# Editing a nanobody against Sordariomycetes profilin

The starting design was a 119-residue nanobody with no reliably modelled position on its target, the actin-binding protein profilin from Sordariomycetes. All structures and binding effects here were computed rather than measured, and may be mistaken.

Target sequence: MSLVASGNVDKGAIISAAGDSAWATTSGFTISAPEMKNIADIVNGTQAAIDKAHAEGIHVAGERFVVARIDEGNIYGRQGRSGVVISKSKQAILVGHHNETQQPGNTTKTVEGLKDYLVGQGY

Starting nanobody: QVQLQESGGGLVQAGGSLRLSCAASGSISSLDAMGWYRQAPGKLRELVAAINNEGETNYADSVKGRFTISRDNAKNTVYLQMNSLKAEDTAVYYCNALNLLDGSLPAYWGQGTQVTVSS

Numbering runs sequentially along each chain, not by an antibody scheme. Edited positions always belong to the nanobody.

## Round 1: G to I at position 35, L to N at position 105

Without a settled pose, neither G35 in CDR1 nor L105 in CDR3 had assignable contacts. The variant's predicted binding was far stronger than the starting design's, and it became the incumbent, the base for further edits.

I35 packed against profilin's Y123, while N105 grazed its S2. Isoleucine plausibly gave the aromatic ring a hydrophobic resting place, although neither edit was tested alone.

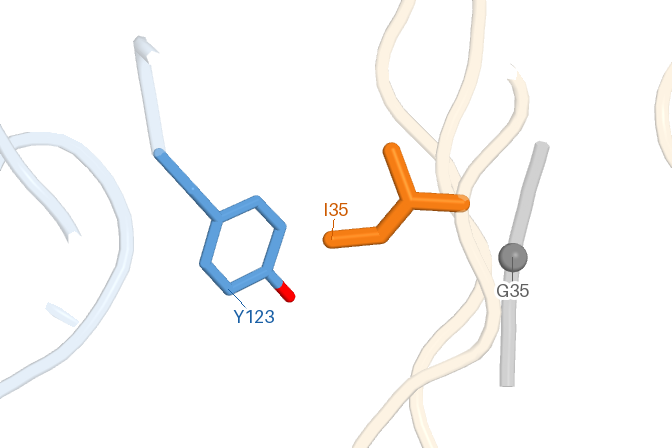
G to I at position 35 beside profilin's Y123, with the old residue gray, the new one orange and target residues blue. In every panel, a dashed line is a polar contact in that particular model; a bond that most other predictions lack is treated as absent in the text.

## Round 2: L to E at position 100

L100 in CDR3 hydrogen-bonded backbone to backbone with profilin's L3 and packed against its I14 and L118. The edit seemed to hurt predicted binding badly and was dropped.

No dependable pose remained. Burying a carboxylate among hydrophobic side chains was probably too costly.

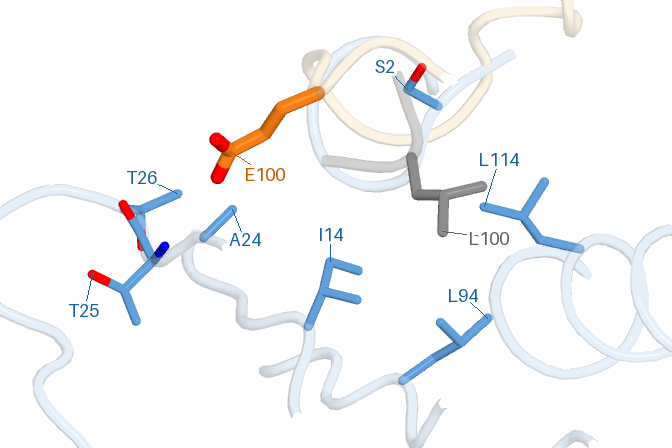
L to E at position 100, overlaid on the earlier pose near profilin's I14, L94 and L114.

## Round 3: I to A at position 35, E to L at position 56

I35 rested on profilin's Y123, and E56 in CDR2 lay near the target's like-charged D20. The change seemed to weaken modelled binding, so the incumbent stayed.

A35 made no steady contact, the nanobody's A33 also lost its packing on target Y123, and L56 only brushed profilin's S21 and W23. Lost packing may have outweighed any relief from charge repulsion.

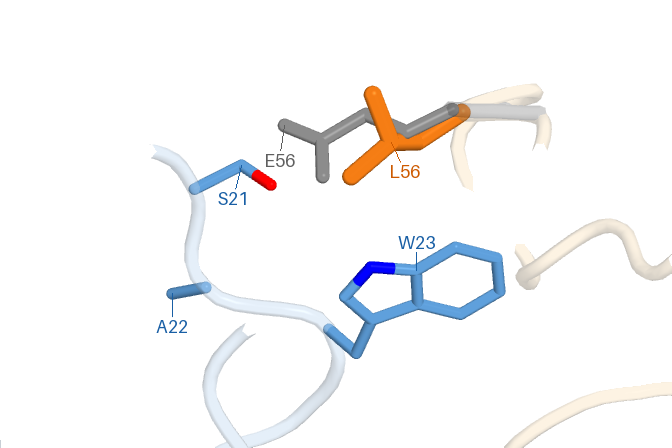
E to L at position 56 near profilin's S21 and W23, with the old binder overlaid on the new pose.

## Round 4: N to Y at position 99

N99 in CDR3 hydrogen-bonded through its backbone to profilin's S2. This variant's computed binding was weaker than the incumbent's, and it was set aside.

Y99 kept the same bond, so the contacts did not explain the decline.

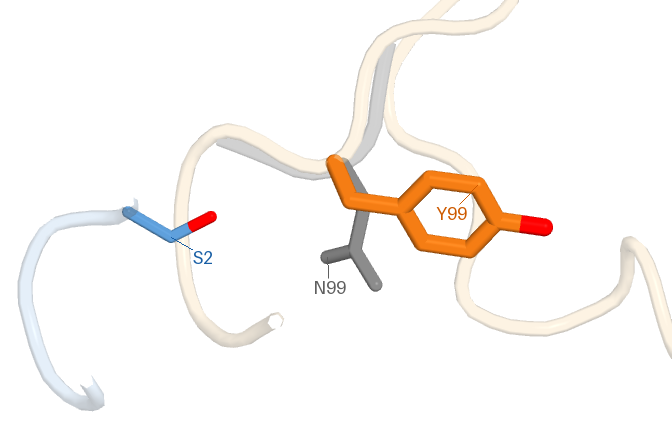
N to Y at position 99 beside profilin's S2.

## Round 5: G to Y at position 103, P to D at position 106

In CDR3, the G103 backbone hydrogen-bonded with profilin's S2, and P106 lay against its M1 and L114. Together the edits appeared very damaging to predicted binding, and neither was kept.

The nanobody could no longer be placed reliably. Tyrosine may have crowded a close backbone approach, or aspartate may have spoiled proline's nonpolar contact.

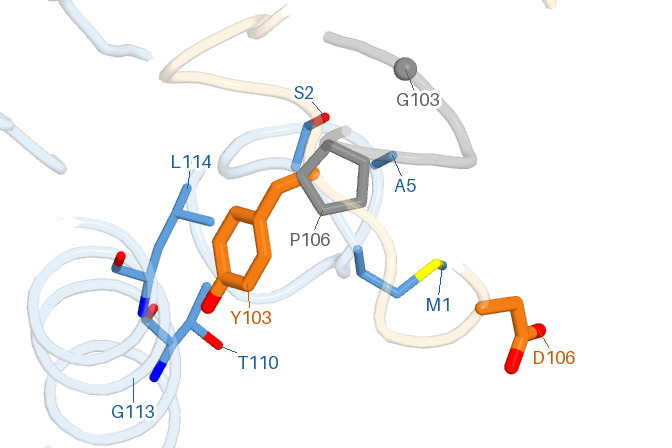
G to Y at position 103 and P to D at position 106, overlaid on the earlier pose near profilin's M1, S2 and L114.

## Round 6: L to F at position 100

L100 sat against I14 on a profilin strand and L118 on a profilin helix. The change seemed to cut modelled binding sharply, and leucine stayed.

The pose became uncertain. Since hydrophobic phenylalanine fared as poorly as glutamate, this site probably selected for shape as well as nonpolar character.

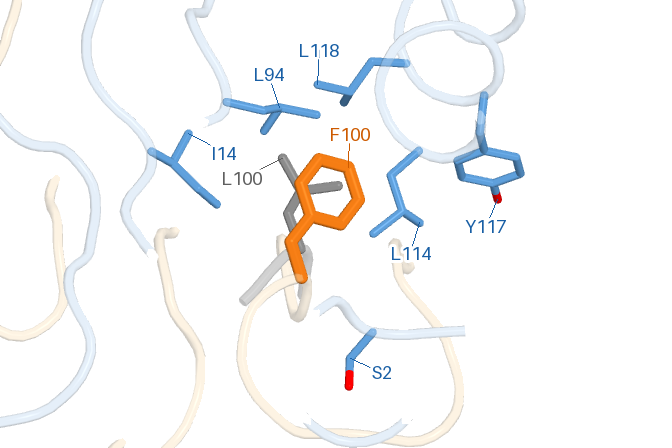
L to F at position 100 among profilin's I14, L114, Y117 and L118.

## Round 7: S to T at position 104

S104 in CDR3 made only glancing contact with profilin's M1 and A5. The variant was predicted to bind more strongly than the incumbent and replaced it, carrying I35 and N105 along.

T104 touched the same residues just as lightly, but the nanobody's L101 gained packing on target V4. Threonine's branched side chain may have steadied the loop and helped indirectly.

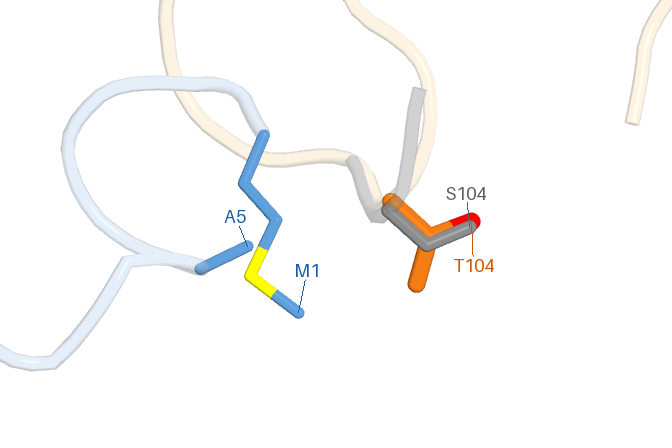
S to T at position 104 beside profilin's M1 and A5.

## Round 8: D to N at position 32, N to D at position 52

D32 in CDR1 packed against profilin's I14 and W23, and N52 in CDR2 met the same tryptophan. The pair seemed to hurt computed binding greatly and was discarded.

No trustworthy pose emerged. Moving a negative charge to another spot around the tryptophan may have been unfavorable, but this round could not separate the edits.

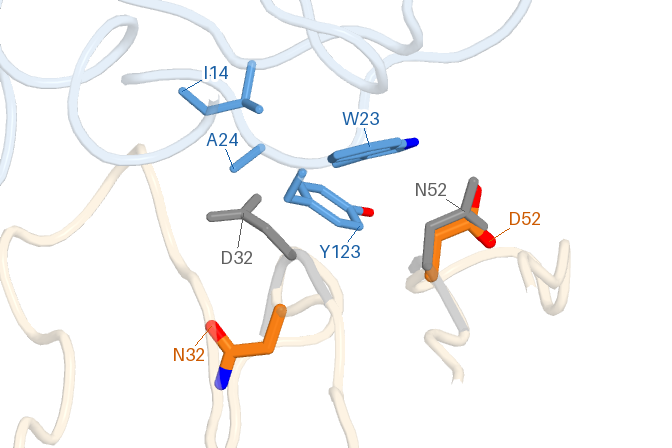
D to N at position 32 and N to D at position 52, overlaid on the earlier pose near profilin's I14, W23 and Y123.

## Round 9: G to L at position 103

G103 came close enough to profilin's S2 for their backbones to hydrogen-bond. The change appeared to reduce predicted binding steeply, so glycine was retained.

The variant had no settled placement. As with tyrosine earlier, a bulky side chain probably did not fit, or the loop needed glycine's backbone freedom.

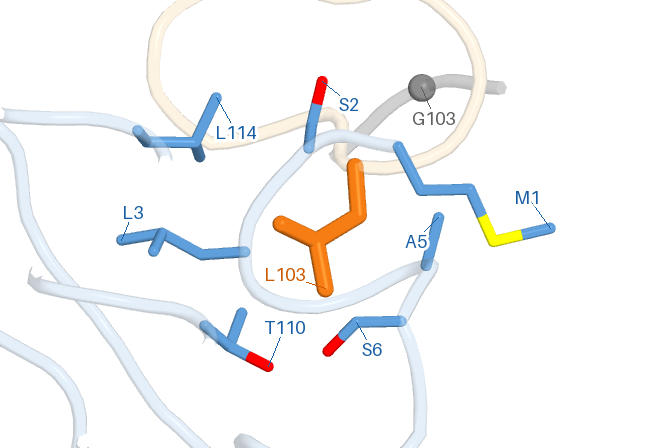
G to L at position 103, overlaid on the earlier pose near profilin's M1, S2 and L3.

## Round 10: L to F at position 100, alongside T104

L100 still contacted profilin's L3, I14 and L118 when this edit was repeated on the newer incumbent. Expected binding was far weaker than the incumbent's, and the edit was dropped.

Again no reliable pose formed, suggesting that T104 had made no extra room for a ring.

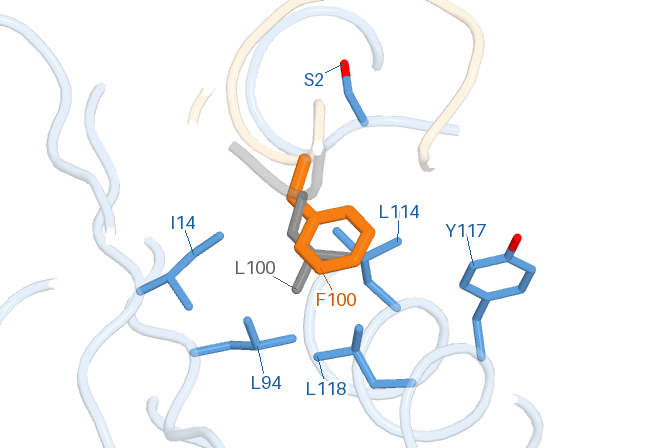
L to F at position 100 near profilin's I14, L94, L114 and L118.

## Round 11: D to N at position 32

D32, which leaned on profilin's I14 and W23, was now edited alone. The edit seemed to matter little for predicted binding, and the incumbent stayed.

N32 only skimmed target I14, W23 and A24. The nanobody's D102 lost its packing on target V4, while its W109 gained a hydrogen bond to target Y117 and packing on target Q121. These shifts may have cancelled out. The result suggested that round 8 had suffered from D52, alone or in combination.

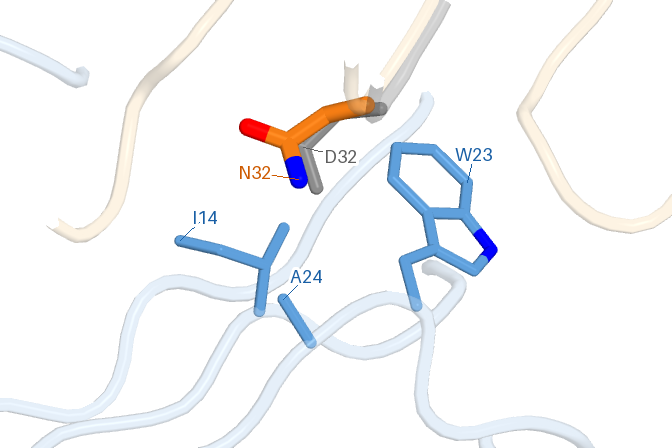
D to N at position 32 beside profilin's I14, W23 and A24.

## Round 12: N to W at position 53

N53 in CDR2 rested against profilin's W23. The change seemed to hurt modelled binding and was not carried forward.

W53 still met that ring, and the nanobody's R45 gained a hydrogen bond to target Q121. These contacts left the loss unexplained.

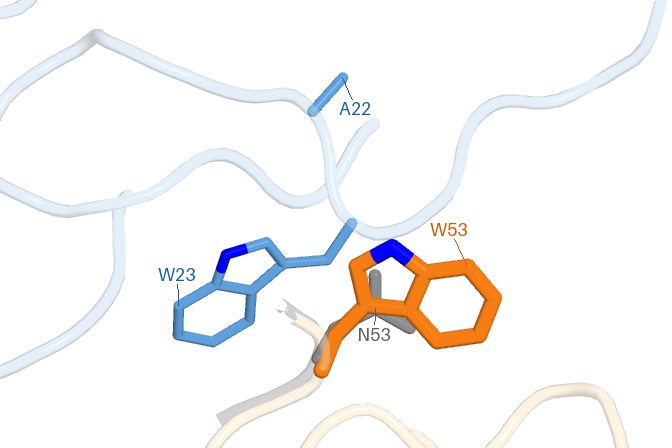
N to W at position 53 beside profilin's A22 and W23.

## Round 13: L to F at position 101

L101 in CDR3 bonded backbone to backbone with profilin's L3 and V4, and nestled against its V4, G12, A24, T25 and T26. The variant's computed binding fell far below the incumbent's, so leucine stayed.

F101 kept only the packing on target V4 and T26, and its backbone bonded to target S2 instead. The nanobody's D32 and P106 lost their packing on profilin's I14 and M1, respectively. The larger ring probably pushed the loop out of register.

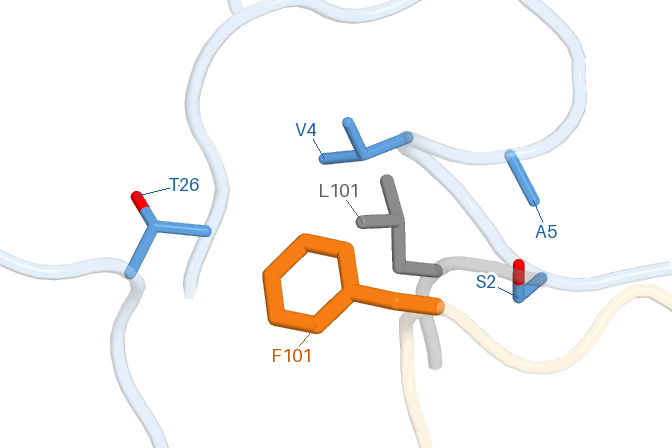
L to F at position 101 near profilin's S2, V4 and T26, with the old binder overlaid on the new pose.

## Round 14: A to I at position 33, G to L at position 103

A33 in CDR1 packed against profilin's Y123, and G103 hydrogen-bonded with its S2. The pair appeared to harm predicted binding severely and was rejected.

The pose was unresolved. L103 had already caused a large loss alone, so little could be learned about I33.

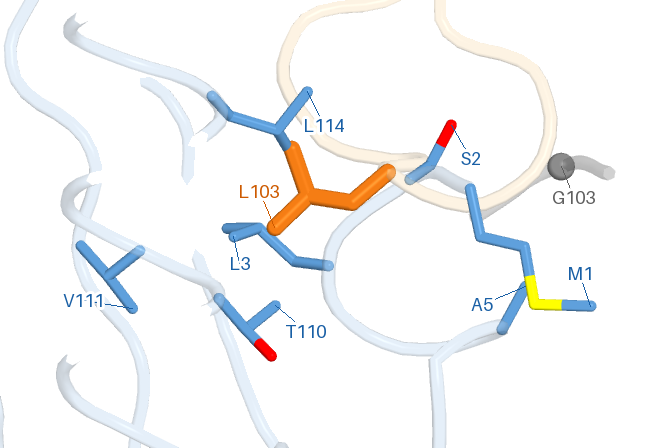
G to L at position 103, overlaid on the earlier pose near profilin's M1, S2 and L114.

## Round 15: N to I at position 53, N to D at position 58

In CDR2, N53 lay on profilin's W23, while N58 just reached its Q91. The change seemed to weaken modelled binding greatly, leaving the incumbent in place.

No convincing pose was found. Either the branched, nonpolar isoleucine or the added negative charge could have been responsible.

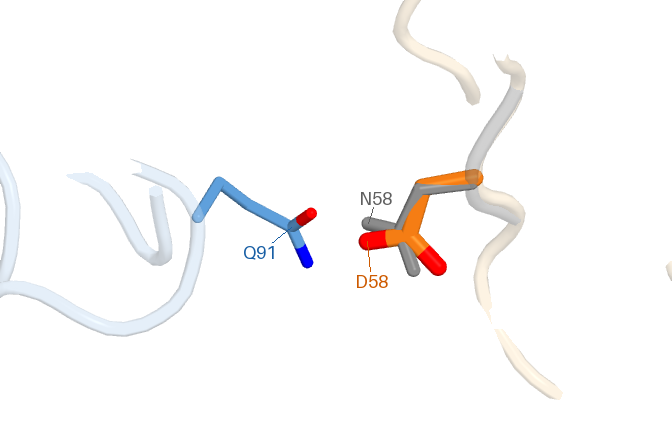
N to D at position 58, overlaid on the earlier pose beside profilin's Q91.

## Round 16: N to D at position 53

N53 offered profilin's W23 a neutral amide. The variant's predicted binding was far weaker than the incumbent's, and asparagine stayed.

Its placement was uncertain. Aspartate nearly matches asparagine in size, so charge was the likely problem. With tryptophan also disfavored, and isoleucine as part of a pair, the position seemed to suit a compact, neutral, polar residue.

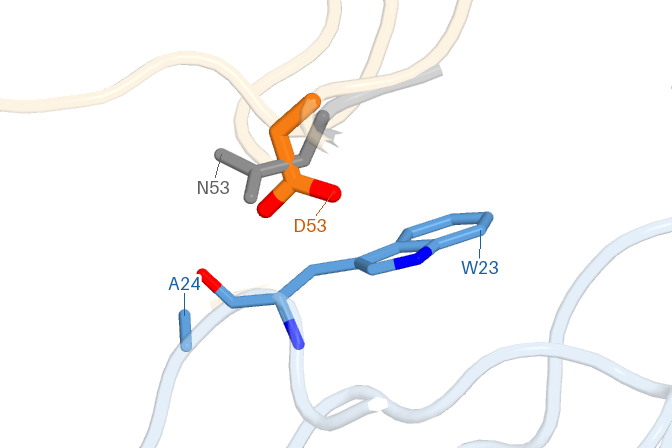
N to D at position 53, overlaid on the earlier pose near profilin's W23 and A24.

## The final design

The best design was the round 7 variant, carrying G to I at position 35, S to T at position 104 and L to N at position 105. Its interface was modelled with confidence, and its predicted binding was far stronger than the starting design's.

Final nanobody: QVQLQESGGGLVQAGGSLRLSCAASGSISSLDAMIWYRQAPGKLRELVAAINNEGETNYADSVKGRFTISRDNAKNTVYLQMNSLKAEDTAVYYCNALNLLDGTNPAYWGQGTQVTVSS

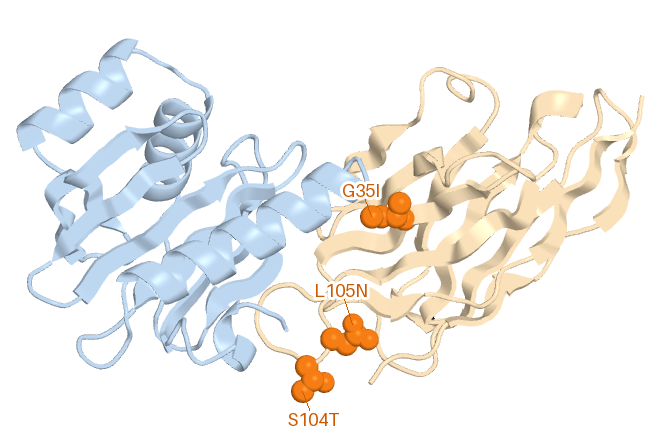
The final complex, with profilin pale blue, the nanobody pale orange and the side chains changed from the start as orange spheres.

## What this profilin wants from a binder

The predictions favored a CDR3 whose backbone, at positions 99 to 103, hydrogen-bonds along profilin's S2, L3 and V4. They preferred leucine at 100 against target I14 and L118, leucine at 101 against target V4 and the A24 to T26 strand, and glycine at 103. Asparagine beat tyrosine at 99, and threonine beat serine at 104. Proline at 106 covered target M1 and L114, though it was never edited alone.

Outside CDR3, the favored design surrounded profilin's Y123 with nonpolar A33, I35 and A50, joined by L98 from that loop. It met profilin's W23 with compact polar residues: aspartate or asparagine at 32, and asparagine at 52 and 53.

The predictions argued against phenylalanine at 100 or 101, bulk at 53 or 103, and negative charge at 53, 100 and probably 52. Paired edits also cautioned against shrinking the nanobody's I35.